User: The target is UPF0235 protein IPK66_06805 from Rhodospirillales.

Target sequence: MPFTLAADGVRVYLRVTPRARRAGIDGLKDDPDGVRFKVAVTAAAEDGKANAAVLALLAREWHLAKSDLAIIAGAGSRNKTIRIAGEGPDVLAALIHWSTARGLLGGLQDKRDG

Starting nanobody, numbered sequentially: QVQLVESGGGLVQPGGSLRLSCAASGFTFSKYLMSWVRQAPGEGFEWVSSIYTSGRTADGDSAKGRFTTSRDDAKNTLYLQMSNLQPEDTGVYYCATFDEDTGLRGTHSWGQGTQVTVSS

Structure prediction before any mutation:
Amino acid sequence: MPFTLAADGVRVYLRVTPRARRAGIDGLKDDPDGVRFKVAVTAAAEDGKANAAVLALLAREWHLAKSDLAIIAGAGSRNKTIRIAGEGPDVLAALIHWSTARGLLGGLQDKRDG
Amino acid sequence: QVQLVESGGGLVQPGGSLRLSCAASGFTFSKYLMSWVRQAPGEGFEWVSSIYTSGRTADGDSAKGRFTTSRDDAKNTLYLQMSNLQPEDTGVYYCATFDEDTGLRGTHSWGQGTQVTVSS
């Protein structure tokens, strides 16, 4: 999963593509050190602009206040770590469902056992 | 009021099988994506699987090839059939639902969990 429970809430791992045609959360990237959300922003690669655009996108998609989100690692890197403040288990469950509803988690299987 | 009640856990030997159930009430079960999540002792939560309203499933890495998730909308029940259980599958298994319309701060419900212990 591109997110984990941590003492400070939930940590979310991103691979950011700046200067994209459209902003969005476009799938998963499988890296050697773990899985990341693929995130595109239209903003330039400069850390301040791309970072602000990432936080704004996530706040909108997740219906969060920007104050609930922080970049805690990788401010100058395409590989970023975001902290979501809050009750960690509740936020984690919400992320699992949000990600699953959008087809972003796991391999989809067509199983219809009743 | 939304309620989710997991059952079917227990002690099993390595290679064994268990079927977990989650009885749901207080909402229109057939309208919601449902998930299985587990927590091993002293570890964080791990996503096991989810099942869409269509009956399609999405499986986490630990579940692929060993666990089968199903739902019976007439009985408001979510199932997890687990096979070839190993010691690393030990933990508390929760069923969960989530109201997508309210984002990450929305109302979501967890059961109290059912204990699965895989030990020789």

Every structure and binding effect discussed here is computed rather than measured.

The binder's H108, in CDR3, rests against target D90. What does H108T do?

Reply: It comes out ahead in the prediction and becomes the working design. Threonine keeps D90 and adds target A93, while binder W110 gains target P89, although binder R105 loses a hydrogen bond to the backbone of target A85. The smaller side chain probably lets the binder settle against this helix.

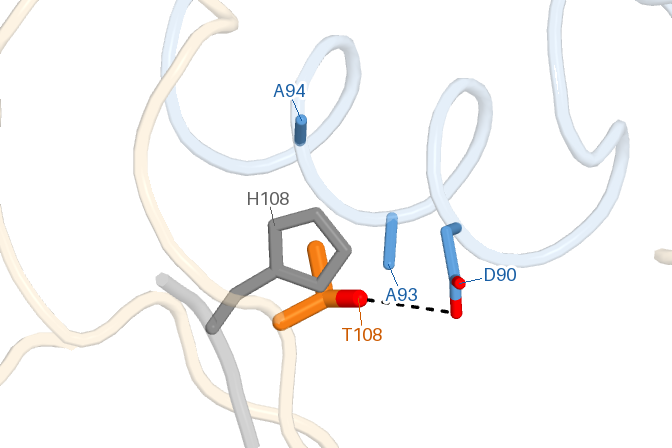
H108T beside target D90, A93 and A94, with the old side chain gray, the new one orange and the target's residues blue. Each close-up shows one of several predicted models, with close polar atoms joined by dashes; some don't hold up in repeat predictions, and the text doesn't count them.

User: Binder L33, in CDR1, touches target H97, T100 and A101, and its backbone hydrogen-bonds to H97. What about L33F?

Reply: That is a large predicted loss. The model cannot place the binder reliably, perhaps because a rigid ring is too bulky here.

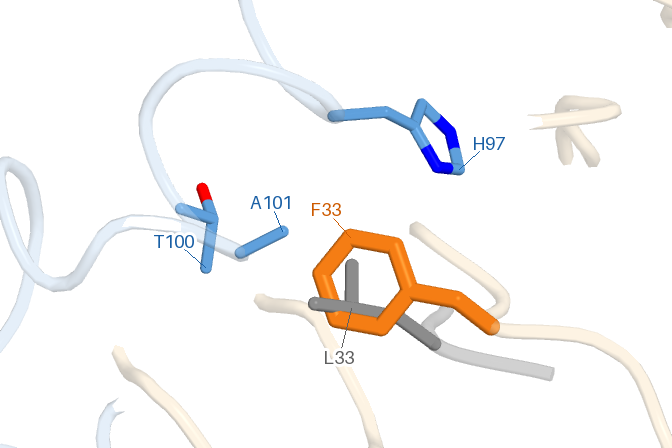
L33F with target H97, T100 and A101.

User: Nearby, binder S35 only grazes target I96 and H97. How does S35R fare?

Reply: It is much less likely to bind, by the model. No dependable complex emerges, and there may be no room for a long, charged side chain.

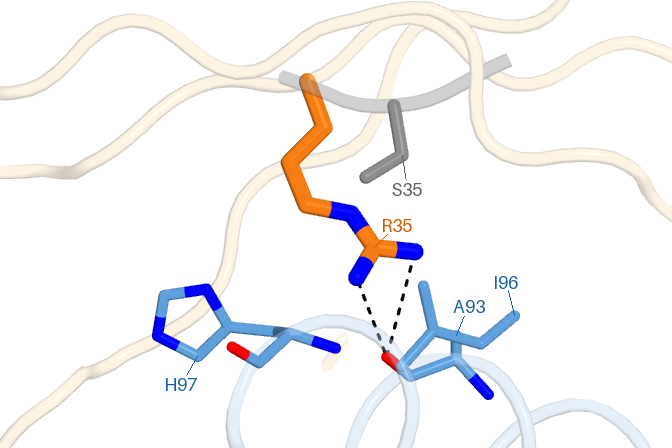
S35R with target A93, I96 and H97.

User: In CDR3, binder L104 lies among target W62, L64, A94, L95 and W98, with a backbone hydrogen bond to W62. And L104F?

Reply: Predicted affinity is far lower, and the binding position becomes uncertain. Phenylalanine is also hydrophobic, so the pocket seems to select for shape as well.

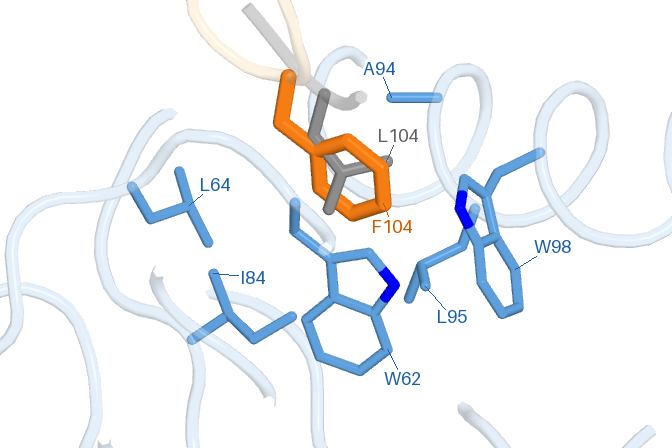
L104F with target W62, L64, A94, L95 and W98.

User: Its neighbor, binder R105, leans on target H63. What happens with R105S?

Reply: The replacement is predicted to be tolerated, with no real change, and the working design keeps arginine. Serine just brushes target W62 and H63, suggesting that the long side chain contributes little.

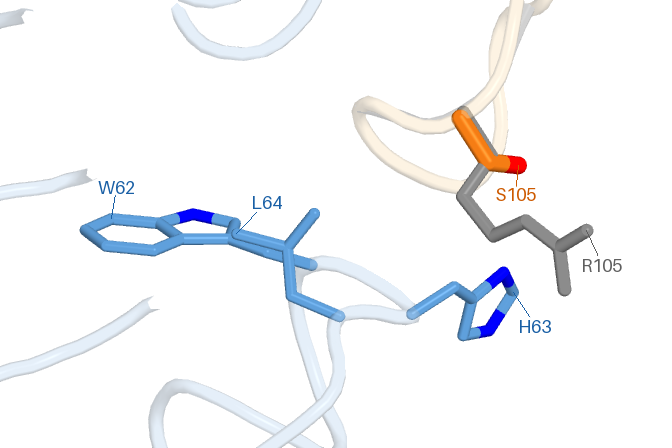
R105S with target W62, H63 and L64.

User: Suppose L33F, Y52S and D99G come together. Binder L33 meets target H97, T100 and A101; Y52, in CDR2, touches target T100 and hydrogen-bonds to its backbone; D99 has no lasting contact.

Reply: The variant comes out behind in the prediction, without a trustworthy pose. L33F is unfavorable alone and could explain this, so the other two cannot be judged.

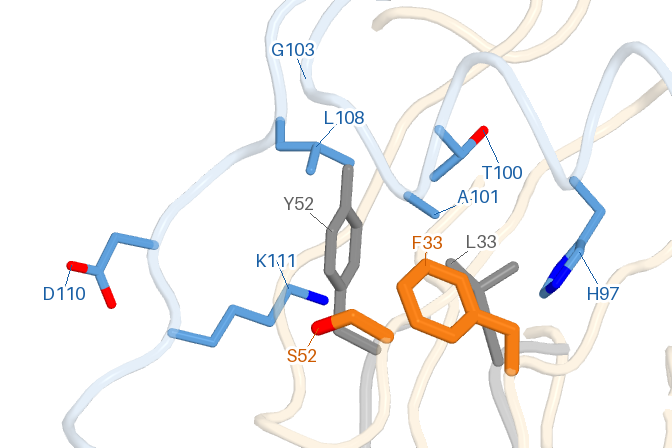
L33F and Y52S near target H97, T100 and A101.

User: What about S50Q, T97H and F98W? Binder S50 touches target T100, binder T97 skims target H97, and binder F98 lies against target A94 and H97.

Reply: Together they are predicted to be very damaging, and the model finds no convincing arrangement. All three add bulk facing one helix, so crowding is plausible, but none can be singled out.

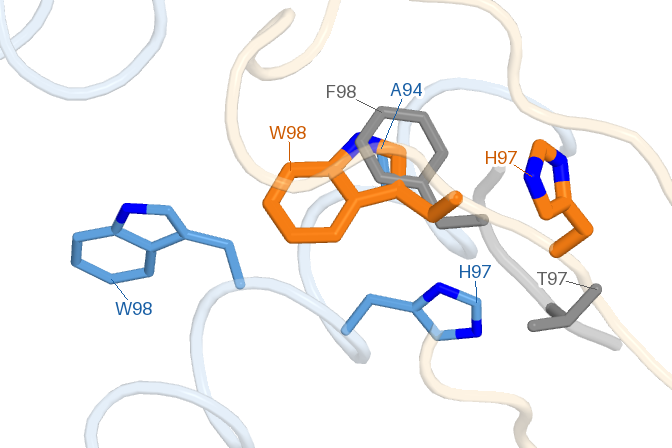
F98W and T97H with target A94, H97 and W98.

User: Back at binder L33, against target H97, T100 and A101, what does L33I do?

Reply: Predicted affinity is higher, and isoleucine joins T108 in the working design. The contacts and the backbone hydrogen bond are unchanged, so they don't explain the gain. Branching nearer the backbone may simply fit better.

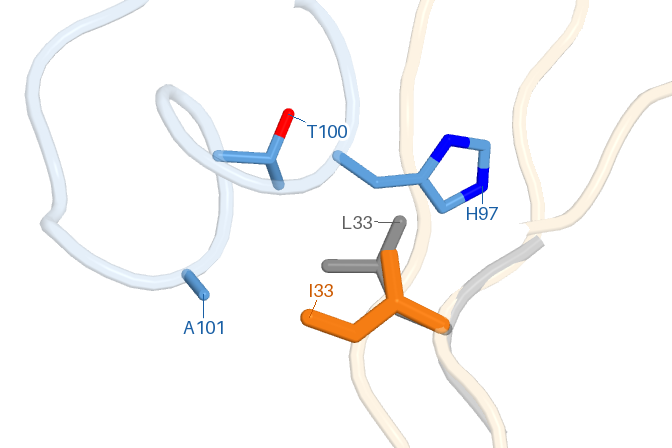
L33I with target H97, T100 and A101.

User: And L104Q, where the binder's leucine sits between target W62, L64, A94, L95 and W98?

Reply: It falls far behind in the prediction, with no settled binding mode. Glutamine is similar in size, but burying its polar amide among these hydrophobic residues is probably costly.

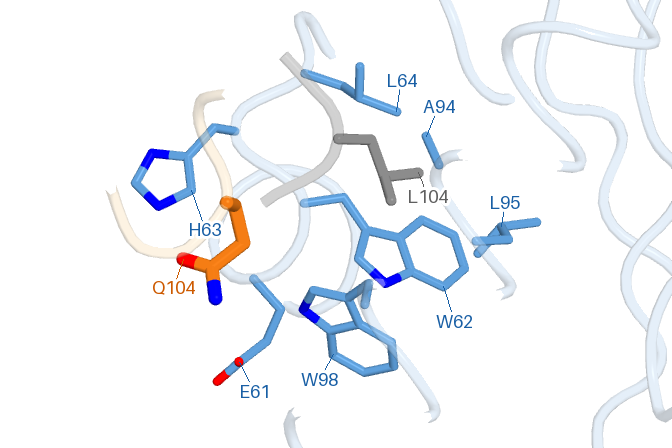
L104Q laid onto the working design's pose, near target W62, L64, L95 and W98.

User: Binder T108 touches target D90 and A93. How does T108N compare?

Reply: The predicted loss is large, and the docking becomes unreliable. Since threonine does better than both histidine and asparagine, its compact, branched shape may matter more than polarity alone.

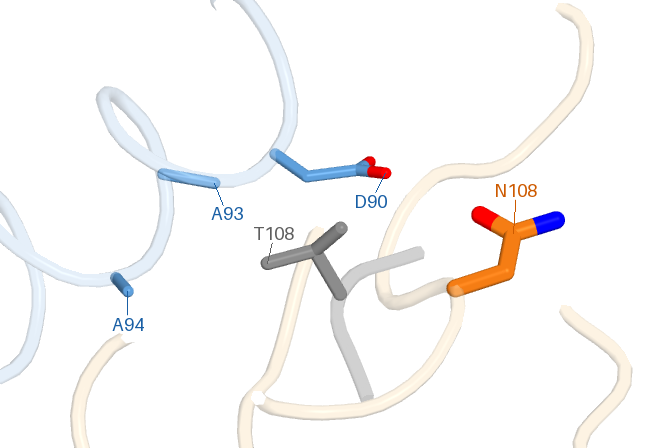
T108N with target D90, A93 and A94.

User: What about S35A, given the binder serine's light contact with target I96 and H97?

Reply: This variant is far less likely to bind, by the model, which gives it no clear position. Such light contact hardly explains that. However, the hydroxyl hydrogen-bonds to target H97 in the starting model, and alanine cannot do so.

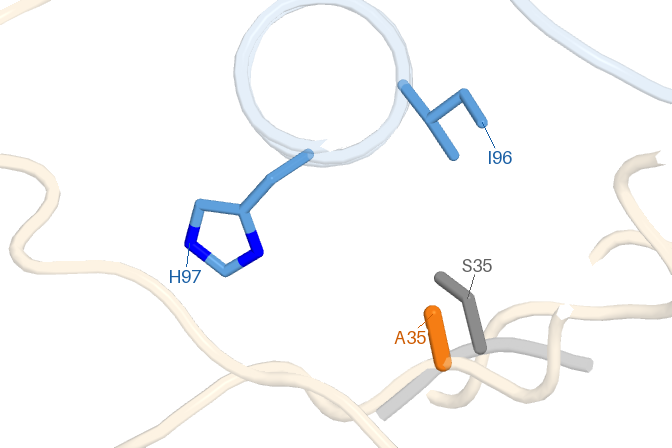
S35A with target I96 and H97.

User: Consider I33K, A96M and L104R. Binder I33 touches target H97, T100 and A101, the backbone of binder A96 hydrogen-bonds to H97, and binder L104 fills the pocket by target W62 and W98.

Reply: The combination is predicted to be severely damaging and yields no credible complex. Putting charges into two hydrophobic contacts is a likely cause, though the individual effects are unknown.

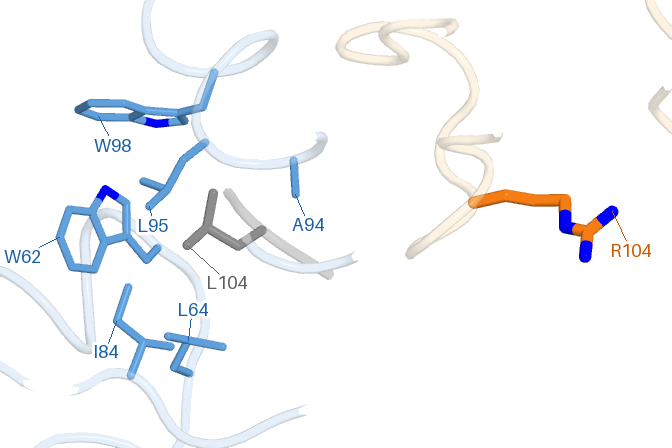
L104R laid onto the working design's pose, near target W62, L64, L95 and W98.

User: And Y52W, R56K and F98D? Binder Y52 hydrogen-bonds to the backbone of target T100, R56 has no stable partner, and F98 covers target A94 and H97.

Reply: Predicted affinity drops sharply, leaving the pose in doubt. Losing the tyrosine hydroxyl or trading an aromatic ring for a charge could each be responsible.

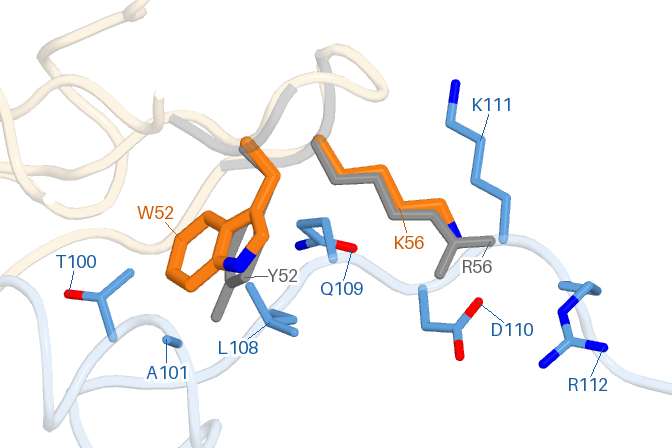
Y52W and R56K laid onto the working design's pose, near target T100, A101, L108 and R112.

User: How about F98V, L104P and R105N, all in CDR3? The original residues meet target A94 and H97, the W62 pocket, and H63, respectively.

Reply: The variant lands far behind in the prediction and cannot be placed with certainty. Valine offers less surface, while proline lacks a backbone NH and may distort the loop, but the causes cannot be separated.

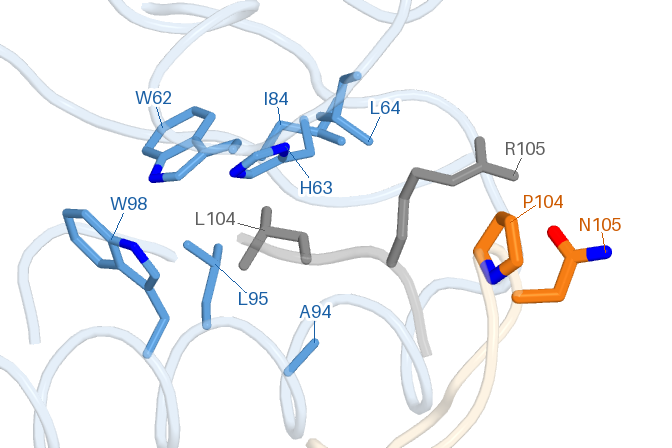
L104P and R105N laid onto the working design's pose, near target W62, H63 and W98.

User: What of T53S, D99L and T102S? Binder T53 and D99 make no persistent contact, and T102 grazes target H63.

Reply: They bring a large predicted gain, and all three enter the working design. Binder S102 now touches and hydrogen-bonds to target H63, while S53 and L99 still lack steady contacts. Binder E100 gains a salt bridge to target R102, and binder L104 loses target L64. CDR3 may be better seated, though no single replacement can take the credit.

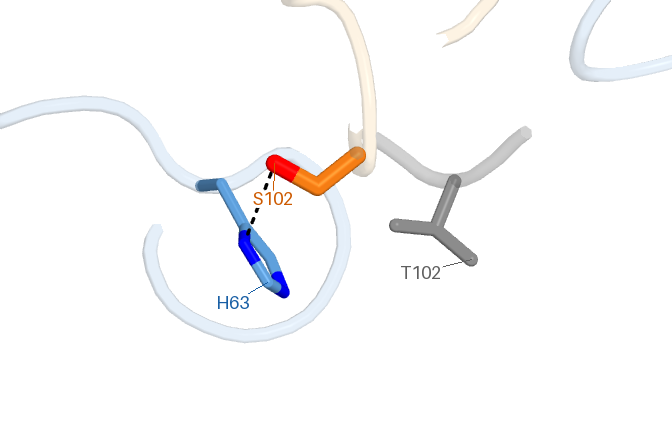
T102S with target H63.

User: Binder T97 lightly touches target A93 and H97. What does T97Y do?

Reply: It is much less likely to bind, by the model. Tyrosine finds no steady partner. Binder L104 regains target L64, but two hydrogen bonds disappear: binder A96 to target H97, and binder T108 to target D90. The ring probably displaces its neighbors.

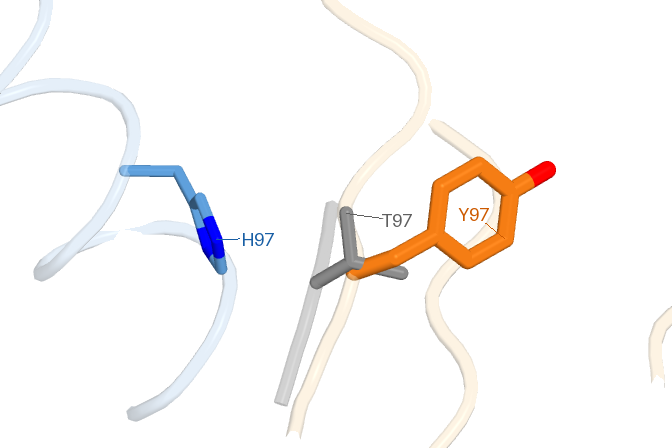
T97Y with target H97.

User: What about S50D, Y52F and S102T? Binder S50 hydrogen-bonds to target T100, Y52 bonds to that residue's backbone and touches target D113, and S102 bonds to target H63.

Reply: The predicted loss is heavy, with no well-defined complex. Each replacement alters a hydrogen-bonding residue, by adding charge, removing the hydroxyl or adding a methyl group, so any could contribute.

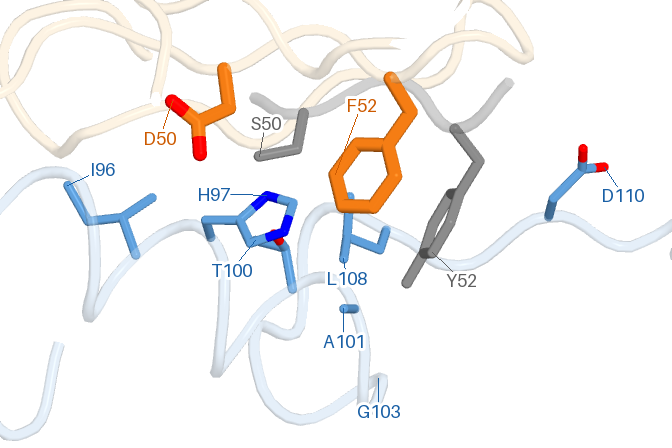
Y52F and S50D near target H97, T100 and A101.

User: Binder F98 lies against target A94 and H97. How does F98L fare?

Reply: Predicted affinity is much lower. Leucine keeps both contacts, binder L104 and R105 reach target L64, and R105 forms a salt bridge with target D68, but the bridge from binder E100 to target R102 is lost. The flat ring may hold CDR3 in a way leucine cannot.

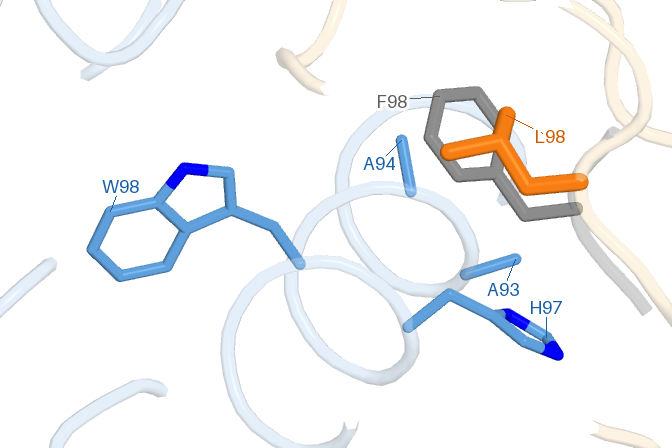
F98L with target A93, A94, H97 and W98.

User: Which design is best overall?

Reply: The one carrying L33I, T53S, D99L, T102S and H108T. It comes out far ahead of the start in the prediction, with a confidently modelled interface.

Final sequence: QVQLVESGGGLVQPGGSLRLSCAASGFTFSKYIMSWVRQAPGEGFEWVSSIYSSGRTADGDSAKGRFTTSRDDAKNTLYLQMSNLQPEDTGVYYCATFLEDSGLRGTTSWGQGTQVTVSS

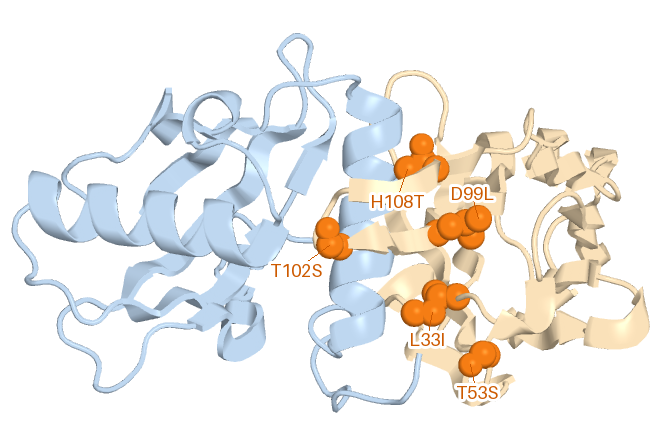
The final complex, with the target pale blue, the binder pale orange and side chains that differ from the start as orange spheres.

User: What does this target want from a binder?

Reply: The predictions favor a close fit along the target helix from D90 to R102, centered on H97. On the binder, that means isoleucine at 33, phenylalanine at 98, threonine at 108, and small residues at 35 and 97, with serine's hydroxyl kept at 35. They also favor binder L104 in the hydrophobic pocket between target W62 and W98.

Hydroxyls on binder S50, Y52 and S102 bond to target T100 and H63, and binder E100 pairs with target R102, although none is tested alone. Framework residues F45, W47 and W110 add hydrophobic contact, while binder position 105 tolerates serine.

The predictions argue against rings at binder positions 33, 97 and 104, arginine at 35, a polar side chain at 104, and giving up the phenylalanine at 98.